Side-chain swaps in a minibinder against a sigma factor 70 domain protein

The target is an RNA polymerase sigma factor 70 region 4 type 2 domain-containing protein. Its binding site is a helical surface near the N-terminus, where aromatic and aliphatic side chains lie between groups of acidic residues.

The target sequence, which may be one domain of the protein: MTEQGTTRDPEARFEALAHVVVEPLHRYLVRRADADVVDDVLSETLLVLWRRIDDVPGLGAGPAVDPDDVLPWCYGVARGCLANARRADRRRLRLVERLTRTHEALPTAPTVHTDLHTALDKLGALDREVVLLWAWEELAPRQIAQVTGMTSNAVSIRLHRAKKKLAGLLERKNSALAGHETSEGRSSR

The starting design, a minibinder of 66 residues: MISYEELGRRLRREFGERYSLLVRFFDRAGDTPDGEKVLAVIMRLHIEQTGDEALRRFYEEHIANR

The predicted pose of the binder on its target:
């Protein structure tokens, strides 16, 4: 009956939140950034969550934290931190390119065996993020709107369009692979 | 108590490969009151999840009293 004395303790509230969100935030960042960036962005994200603990929607006083109430907001913070890190990296790369003349960076090693990754790369950045949030973070359009700052209607339109584009790209790839399998032995070189 | 700098060196040496998030936290935020509180929480979370006794001893010796 005396559990009410901790409702205003920011450390206890942050610890309860962290138990729920650290792993999902890590997975969110792993899908979107190279390994050497993930922990740096996650560190920044968690500091922001600590400083803004009173702004986290649906975070109560008790130890029970509903992921559906808190995660869309936390993903929004992580998305912002990642964007900041990408901006800083782009400025650094432009400076290095000017200092080293026409130095060309080698491409990142391609991700293995995902026609899906190739198709996702053909989407614009915002459409890609909407699809990832829907498919991997399993968010409804309203929650995606909260993460991205779009309206729910704009999210729904983009999601529908992006899913159709992906389906088309994957279908063409499967047809090309089927034709390729039947044309072996063509090599003269 | 050991200095903040020495604390960072020990953290990197003992846990840098296994717990890179803790090191990144320390580097980003450990010299502020906010950073110390967040580091303590995240370290407790890792101890709870892994049962790592070396990490627990490090926490109790160097973090819990700060």
């Amino acid at each position: 009956m005396t559990e009410q004395g901790t409702t205003r303790d920011p450390e206890a509230r942050f610890e309860a939140l962290a138990h729920v969100v650290v792993e999902p935030l890590h997975r969110y960042l792993v899908r979107r950034a190279d390994a050497d960036v993930v922990d740096d962005v996650l560190s920044e994200t968690l500091l922001v969550l600590w400083r803004r603990i009173d702004d986290v929607p649906g975070l109560g006083a008790g130890p029970a934290v509903d992921p559906d109430d808190v995660l869309p907001w936390c993903y929004g913070v992580a998305r912002g931190c990642l964007a900041n890190a990408r901006r800083a990296d782009r400025r650094r790369l432009r400076l290095v390119e000017r200092l080293t003349r026409t130095h060309e960076a080698l491409p990142t090693a391609p991700t293995v065996h995902t026609d899906l990754h190739t198709a996702l790369d053909k989407l614009g950045a915002l459409d890609r993020e909407v699809v990832l949030l829907w498919a991997w973070e399993e968010l409804a359009p309203r929650q995606i709107a909260q993460v991205t700052g779009m309206t729910s209607n704009a999210v729904s339109i983009r999601l529908h369009r992006a899913k159709k584009k992906l389906a088309g790209l994957l279908e063409r790839k499967n047809s090309a692979l089927a034709g390729h399998e039947t044309s072996e032995g063509r090599s003269s070189r | 108590m050991i200095s903040y700098e020495e604390l960072g060196r020990r953290l990197r040496r003992e846990f840098g490969e296994r717990y890179s998030l803790l090191v990144r936290f320390f580097d980003r935020a450990g010299d502020t009151p906010d950073g110390e509180k967040v580091l303590a929480v995240i370290m407790r979370l890792h101890i709870e999840q892994t049962g790592d006794e070396a990490l627990r001893r490090f926490y109790e010796e160097h973090i819990a009293n700060r």

Every structure and outcome here is computed, and none comes from measurement.

The starting binder meets the target with two helices. Helix 2 lays Leu21, Arg24, Phe25 and Arg28 along the target's stretch from Asp39 to Leu47. Helix 3 runs from the target's Trp50 across Phe14 to His19. Each round swaps one or two binder residues in the working design, the best variant so far, and is judged against it.

Round 1 combines p.Leu21His and p.Arg28Asp in helix 2, and predicted binding is much weaker. In the working design, Leu21 rests against the target's Asp39 and Leu42, while Arg28 lies along Ser43, Glu44 and Leu47. The variant cannot be placed reliably, so its contacts are unknown. A polar ring may suit Leu42 poorly, and a carboxylate may be repelled by Glu44, but the two effects cannot be separated. Both swaps are dropped.

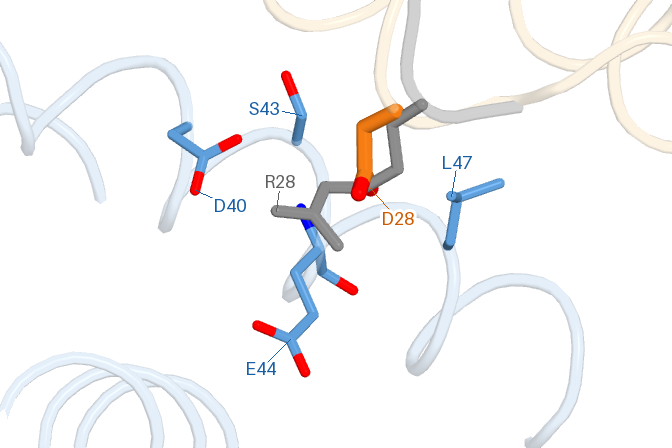
The p.Arg28Asp swap is overlaid on the earlier pose, with the old side chain gray, the new one orange and target Asp40, Ser43, Glu44 and Leu47 blue. In every panel, a dashed line is a polar contact in that particular model; the text goes by what most predictions agree on, which may be fewer bonds.

Round 2 pairs p.Arg24Ala with p.Ile42Asn and gives a poorer predicted binder. Ala24 still touches the target's Asp39 but loses the salt bridge to Asp40. In helix 3, Ile42 sits against the target's Leu46, whereas Asn42 only grazes Leu46 and Val22. The missing charge pair, the thinner hydrophobic contact or both could be responsible, and neither swap is kept.

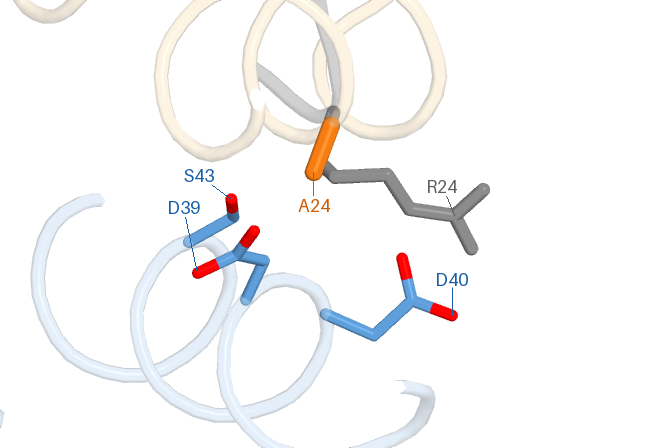
The p.Arg24Ala swap is shown beside target Asp39, Asp40 and Ser43.

In round 3, p.Arg24Leu makes predicted binding much weaker. No dependable pose emerges, but leucine cannot reproduce arginine's salt bridge to the target's Asp40, and it would put a hydrophobic branch beside two carboxylates. Together with round 2, this suggests that the acidic patch prefers a positive partner. Arg24 stays.

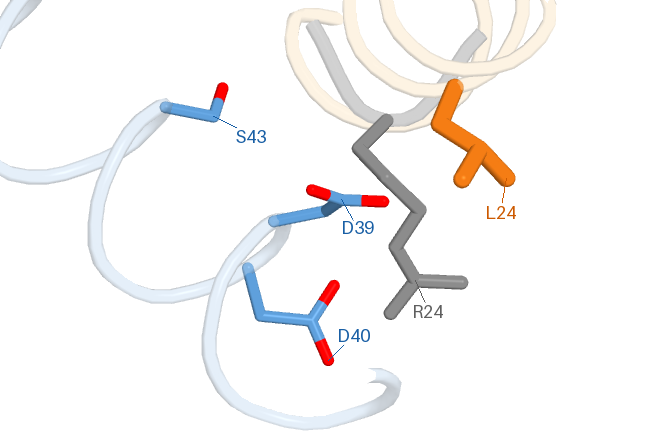
Target Asp39, Asp40 and Ser43 are drawn around p.Arg24Leu.

Round 4 introduces p.Lys37Asn in helix 3, and the variant is a poorer predicted binder. Lysine both leans on the target's Trp50 and pairs with Glu11; the shorter, neutral asparagine keeps only the Trp50 contact. A hydrogen bond to the target's Ser43 also passes from the binder's Phe25 backbone to Arg28. Lost reach and charge are a plausible cause, and Lys37 is retained.

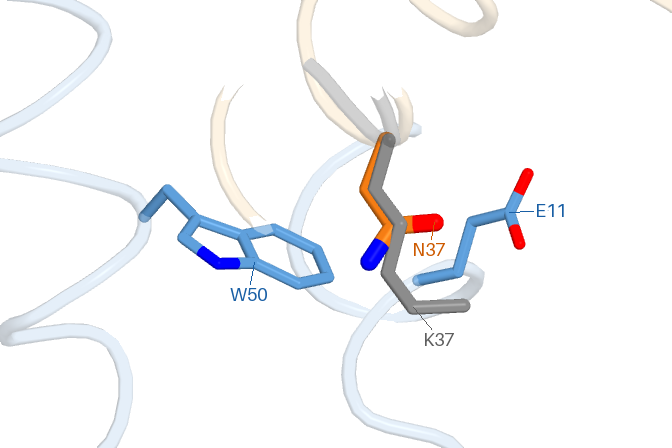
The p.Lys37Asn swap appears with target Glu11 and Trp50.

With p.Val38Trp in round 5, predicted binding is far weaker. Val38, on helix 3, nestles against the target's Phe14 and Trp50, while the variant finds no convincing position. A space that accommodates valine is probably too tight for an indole ring, however hydrophobic its surroundings. The working design is unchanged.

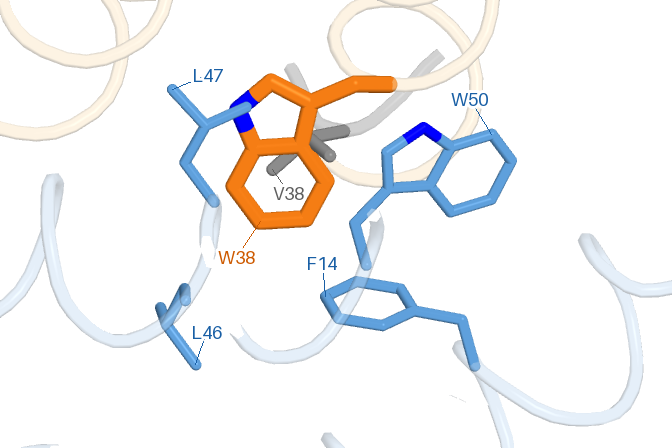
The p.Val38Trp swap is shown among target Phe14, Leu46, Leu47 and Trp50.

Round 6 brings p.Glu36Met and p.Glu48Arg to helix 3 and yields a much better predicted binder. Position 36 has no lasting contact with the target in either form. Glu48 hydrogen-bonds to the target's His19, which Arg48 merely brushes, and the binder's Lys37 loses its salt bridge to Glu11. These contacts do not explain the gain. Removing two negative charges and adding a positive one may suit the acidic site, though neither swap can be credited alone. Both enter the working design.

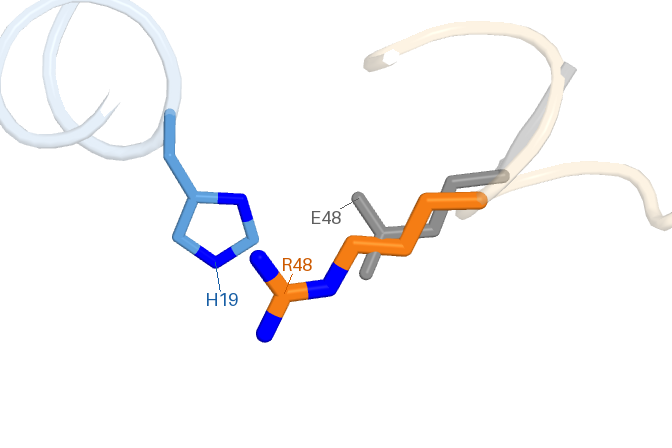
The p.Glu48Arg swap is drawn next to target His19.

Round 7 joins p.Val38Trp to p.Val41Leu, and the result is a much poorer predicted binder. The two valines sit a helical turn apart and share the target's Phe14, with Val41 also touching Glu11 and Glu15. The variant has no trustworthy pose, perhaps because of crowding. Since Trp38 alone has a similar effect, little can be said about Leu41. Both valines remain.

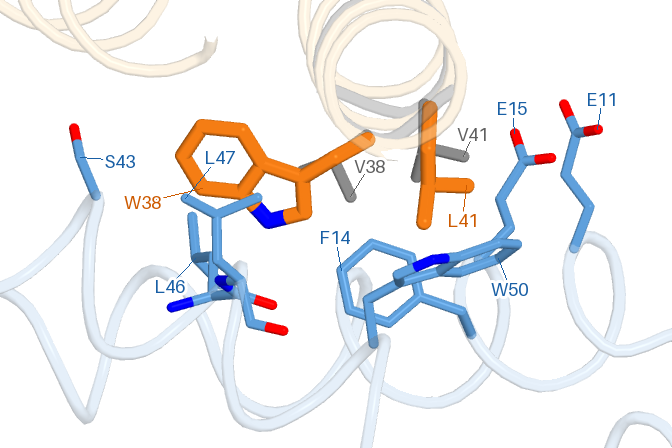
The p.Val38Trp and p.Val41Leu swaps are overlaid on the earlier pose near target Glu11, Phe14, Glu15, Leu46 and Trp50.

In round 8, p.Leu45Phe leaves predicted binding much weaker. Leu45, further along helix 3, contacts the target's Ala18 and His19; phenylalanine gives up both and meets Val22 instead. The rigid ring apparently cannot follow the surface that leucine fits, and the swap is discarded.

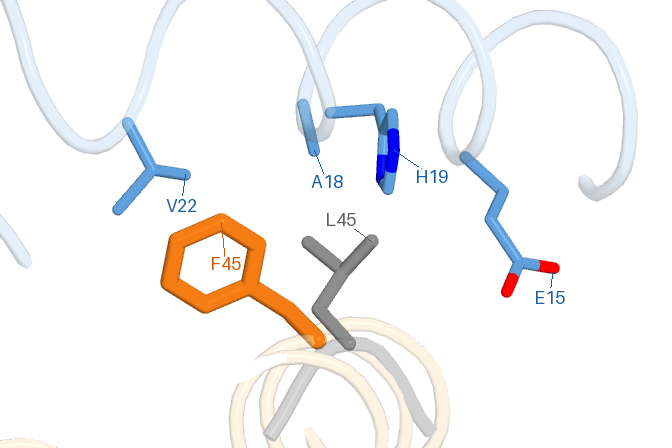
Target Glu15, Ala18, His19 and Val22 are shown with p.Leu45Phe.

Round 9 applies p.Arg28Gly and p.Val41Ala, producing a far poorer predicted binder. Arg28 by now hydrogen-bonds to the backbone of the target's Asp40, forms a salt bridge with Glu44 and lies against Ser43 and Leu47. Glycine keeps none of this and may also loosen helix 2. Ala41 holds on to the target's Phe14 but no longer reaches Glu11 or Glu15, and Glu11 changes its binder partner from Arg44 to Lys37. Either truncation could be costly, and neither is carried forward.

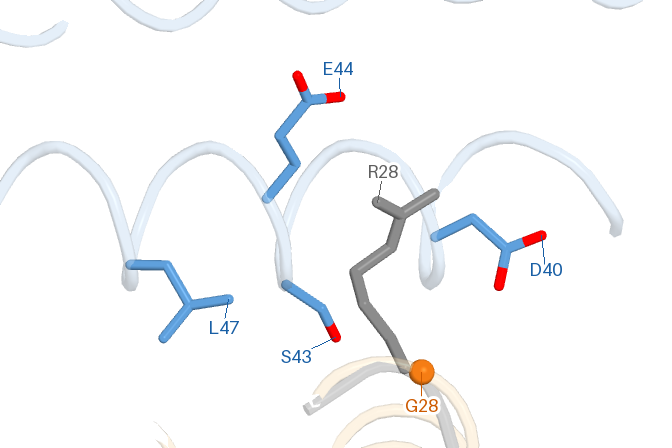
The p.Arg28Gly swap appears beside target Asp40, Ser43, Glu44 and Leu47.

Round 10 makes the single swap p.Val41Met, and predicted binding is much weaker. Methionine keeps valine's contacts with the target's Glu11, Phe14 and Glu15 and even adds Trp50, so lost contacts are not the explanation. A long, flexible chain may fit less snugly than a compact one, or cost more to hold still. Val41 stays.

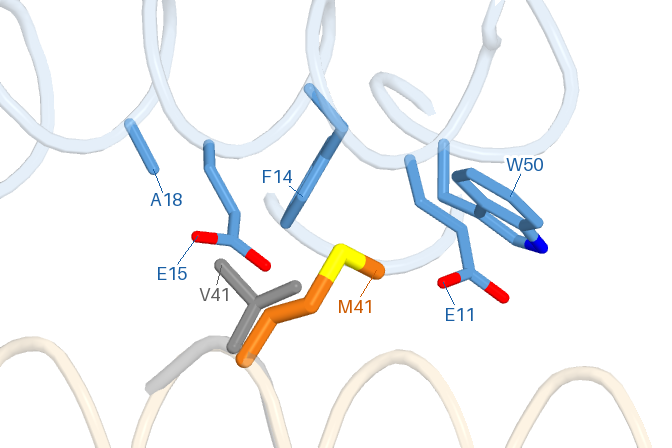
The p.Val41Met swap is shown with target Glu11, Phe14, Glu15, Ala18 and Trp50.

Round 11 places p.Tyr4Leu in helix 1 and gives a better predicted binder. Neither side chain keeps in touch with the target, but contacts on helix 2 shift. The backbone of Leu21 gains a hydrogen bond to the target's Asp39. Arg28 takes over from the Phe25 backbone in bonding to the target's Ser43 and loses its salt bridge to Glu44. The benefit may be indirect, arising from how the binder's helices settle together. Leu4 joins the working design.

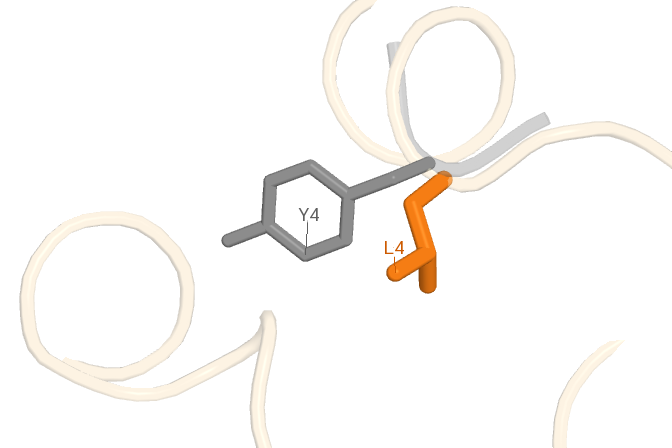
The p.Tyr4Leu swap is shown with no target residue near enough to draw.

After p.Phe25Ile in round 12, predicted binding is stronger. Phe25 covers the target's Ser43 and Leu47, whereas Ile25 touches only Ser43. On helix 3, Val38 now reaches Leu47 and Lys37 regains its salt bridge to Glu11, although Leu45 leaves Ala18. The smaller side chain may let this neighboring helix seat more favorably. Ile25 is carried forward.

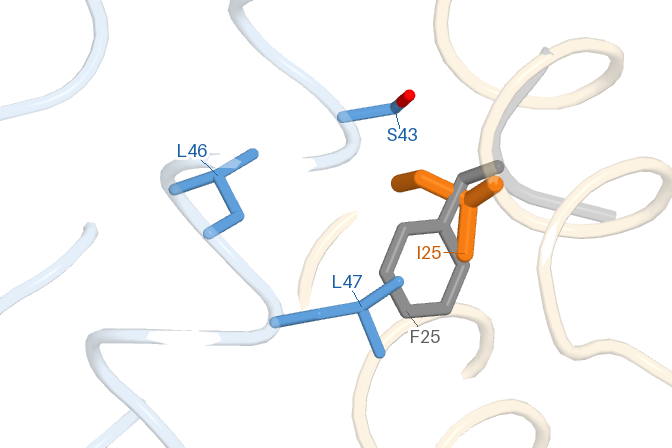
Target Ser43, Leu46 and Leu47 are drawn beside p.Phe25Ile.

Round 13 introduces p.Asp34Thr near the start of helix 3, and predicted binding is about the same. Aspartate rests on the target's Trp50 and hydrogen-bonds to it; threonine keeps the contact without the bond. That bond therefore seems dispensable, but with no clear gain the working design keeps Asp34.

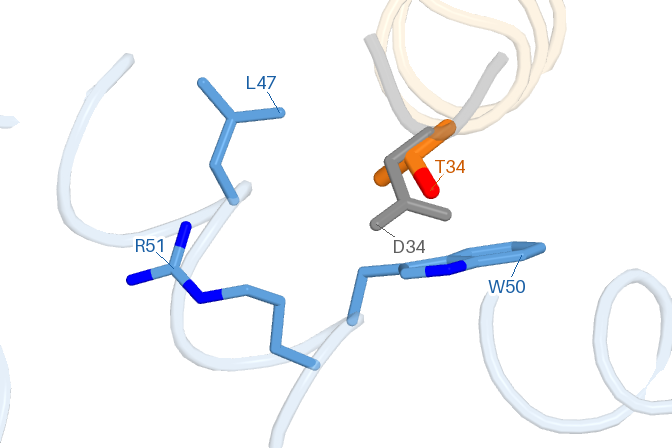
The p.Asp34Thr swap appears with target Leu47, Trp50 and Arg51.

In round 14, p.Asp34Leu gives a much poorer predicted binder. Leucine lies against the target's Trp50 and Arg51 and makes no hydrogen bond to Trp50. Threonine also lacks that bond, so the likelier difficulty is a larger, wholly nonpolar side chain beside the charged Arg51. Asp34 remains.

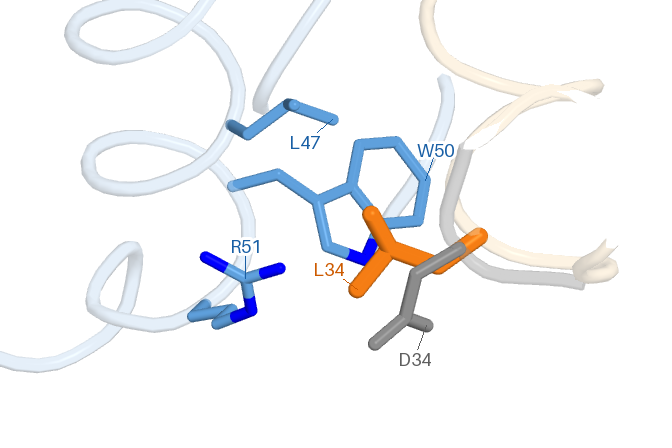
The p.Asp34Leu swap is shown near target Leu47, Trp50 and Arg51.

With p.Arg48Lys in round 15, predicted binding is essentially unchanged. Arginine only skims the target's Glu15 and His19, and lysine makes no persistent contact. Their similar behavior is consistent with charge mattering more here than any particular contact, though it does not prove this. Arg48 is kept.

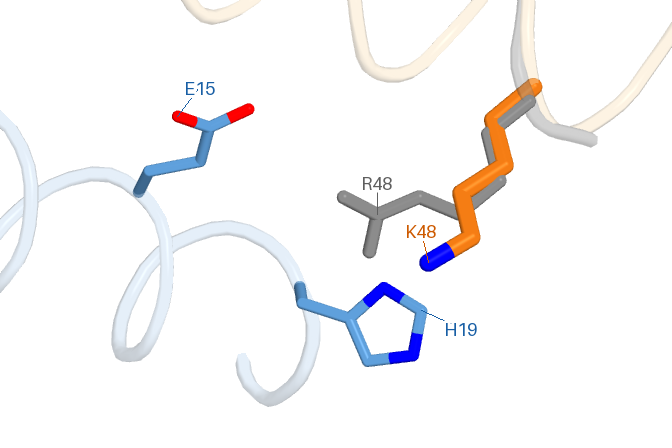
The p.Arg48Lys swap is drawn with target Glu15 and His19.

The best design overall carries p.Tyr4Leu, p.Phe25Ile, p.Glu36Met and p.Glu48Arg. It is a much better predicted binder than the start, and its interface is modelled with confidence.

Its sequence: MISLEELGRRLRREFGERYSLLVRIFDRAGDTPDGMKVLAVIMRLHIRQTGDEALRRFYEEHIANR

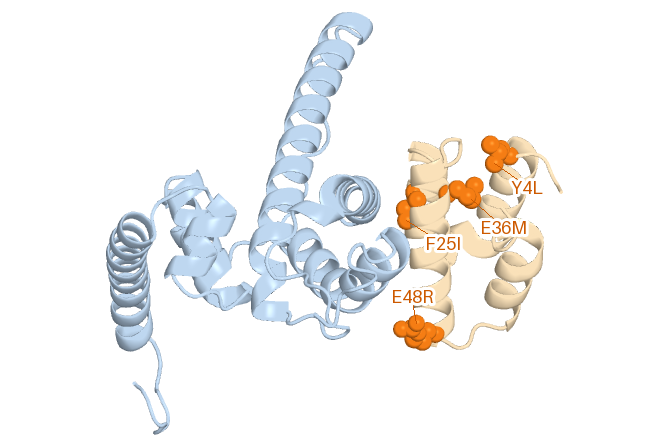
The whole final complex has the target in pale blue, the binder in pale orange and the side chains that differ from the start as orange spheres.

Against this target, the predictions favor an aliphatic center of closely matched size. The binder's Val38 and Val41 cover the target's Phe14, with Val38 also meeting Leu47 and Trp50. Leu21 and Ile42 share the target's Leu46, Leu45 lies on His19 and Val22, and isoleucine serves better than phenylalanine at position 25.

Around that center, the predictions favor long, positive side chains: binder Arg24 and Arg28 along the target's Asp39, Asp40 and Glu44, and binder Lys37 and Arg44 facing Glu11 and Glu15. The binder's Ser20 adds a hydrogen bond to Asp39, and position 34 suits a small polar residue beside Trp50. Away from the main contacts, Leu4 is favored, as is Met36 together with arginine or lysine at 48. The predictions argue against added bulk at 38, 41 or 45, leucine at 34, and stripping the positive charge from 24, 37 or, less certainly, 28.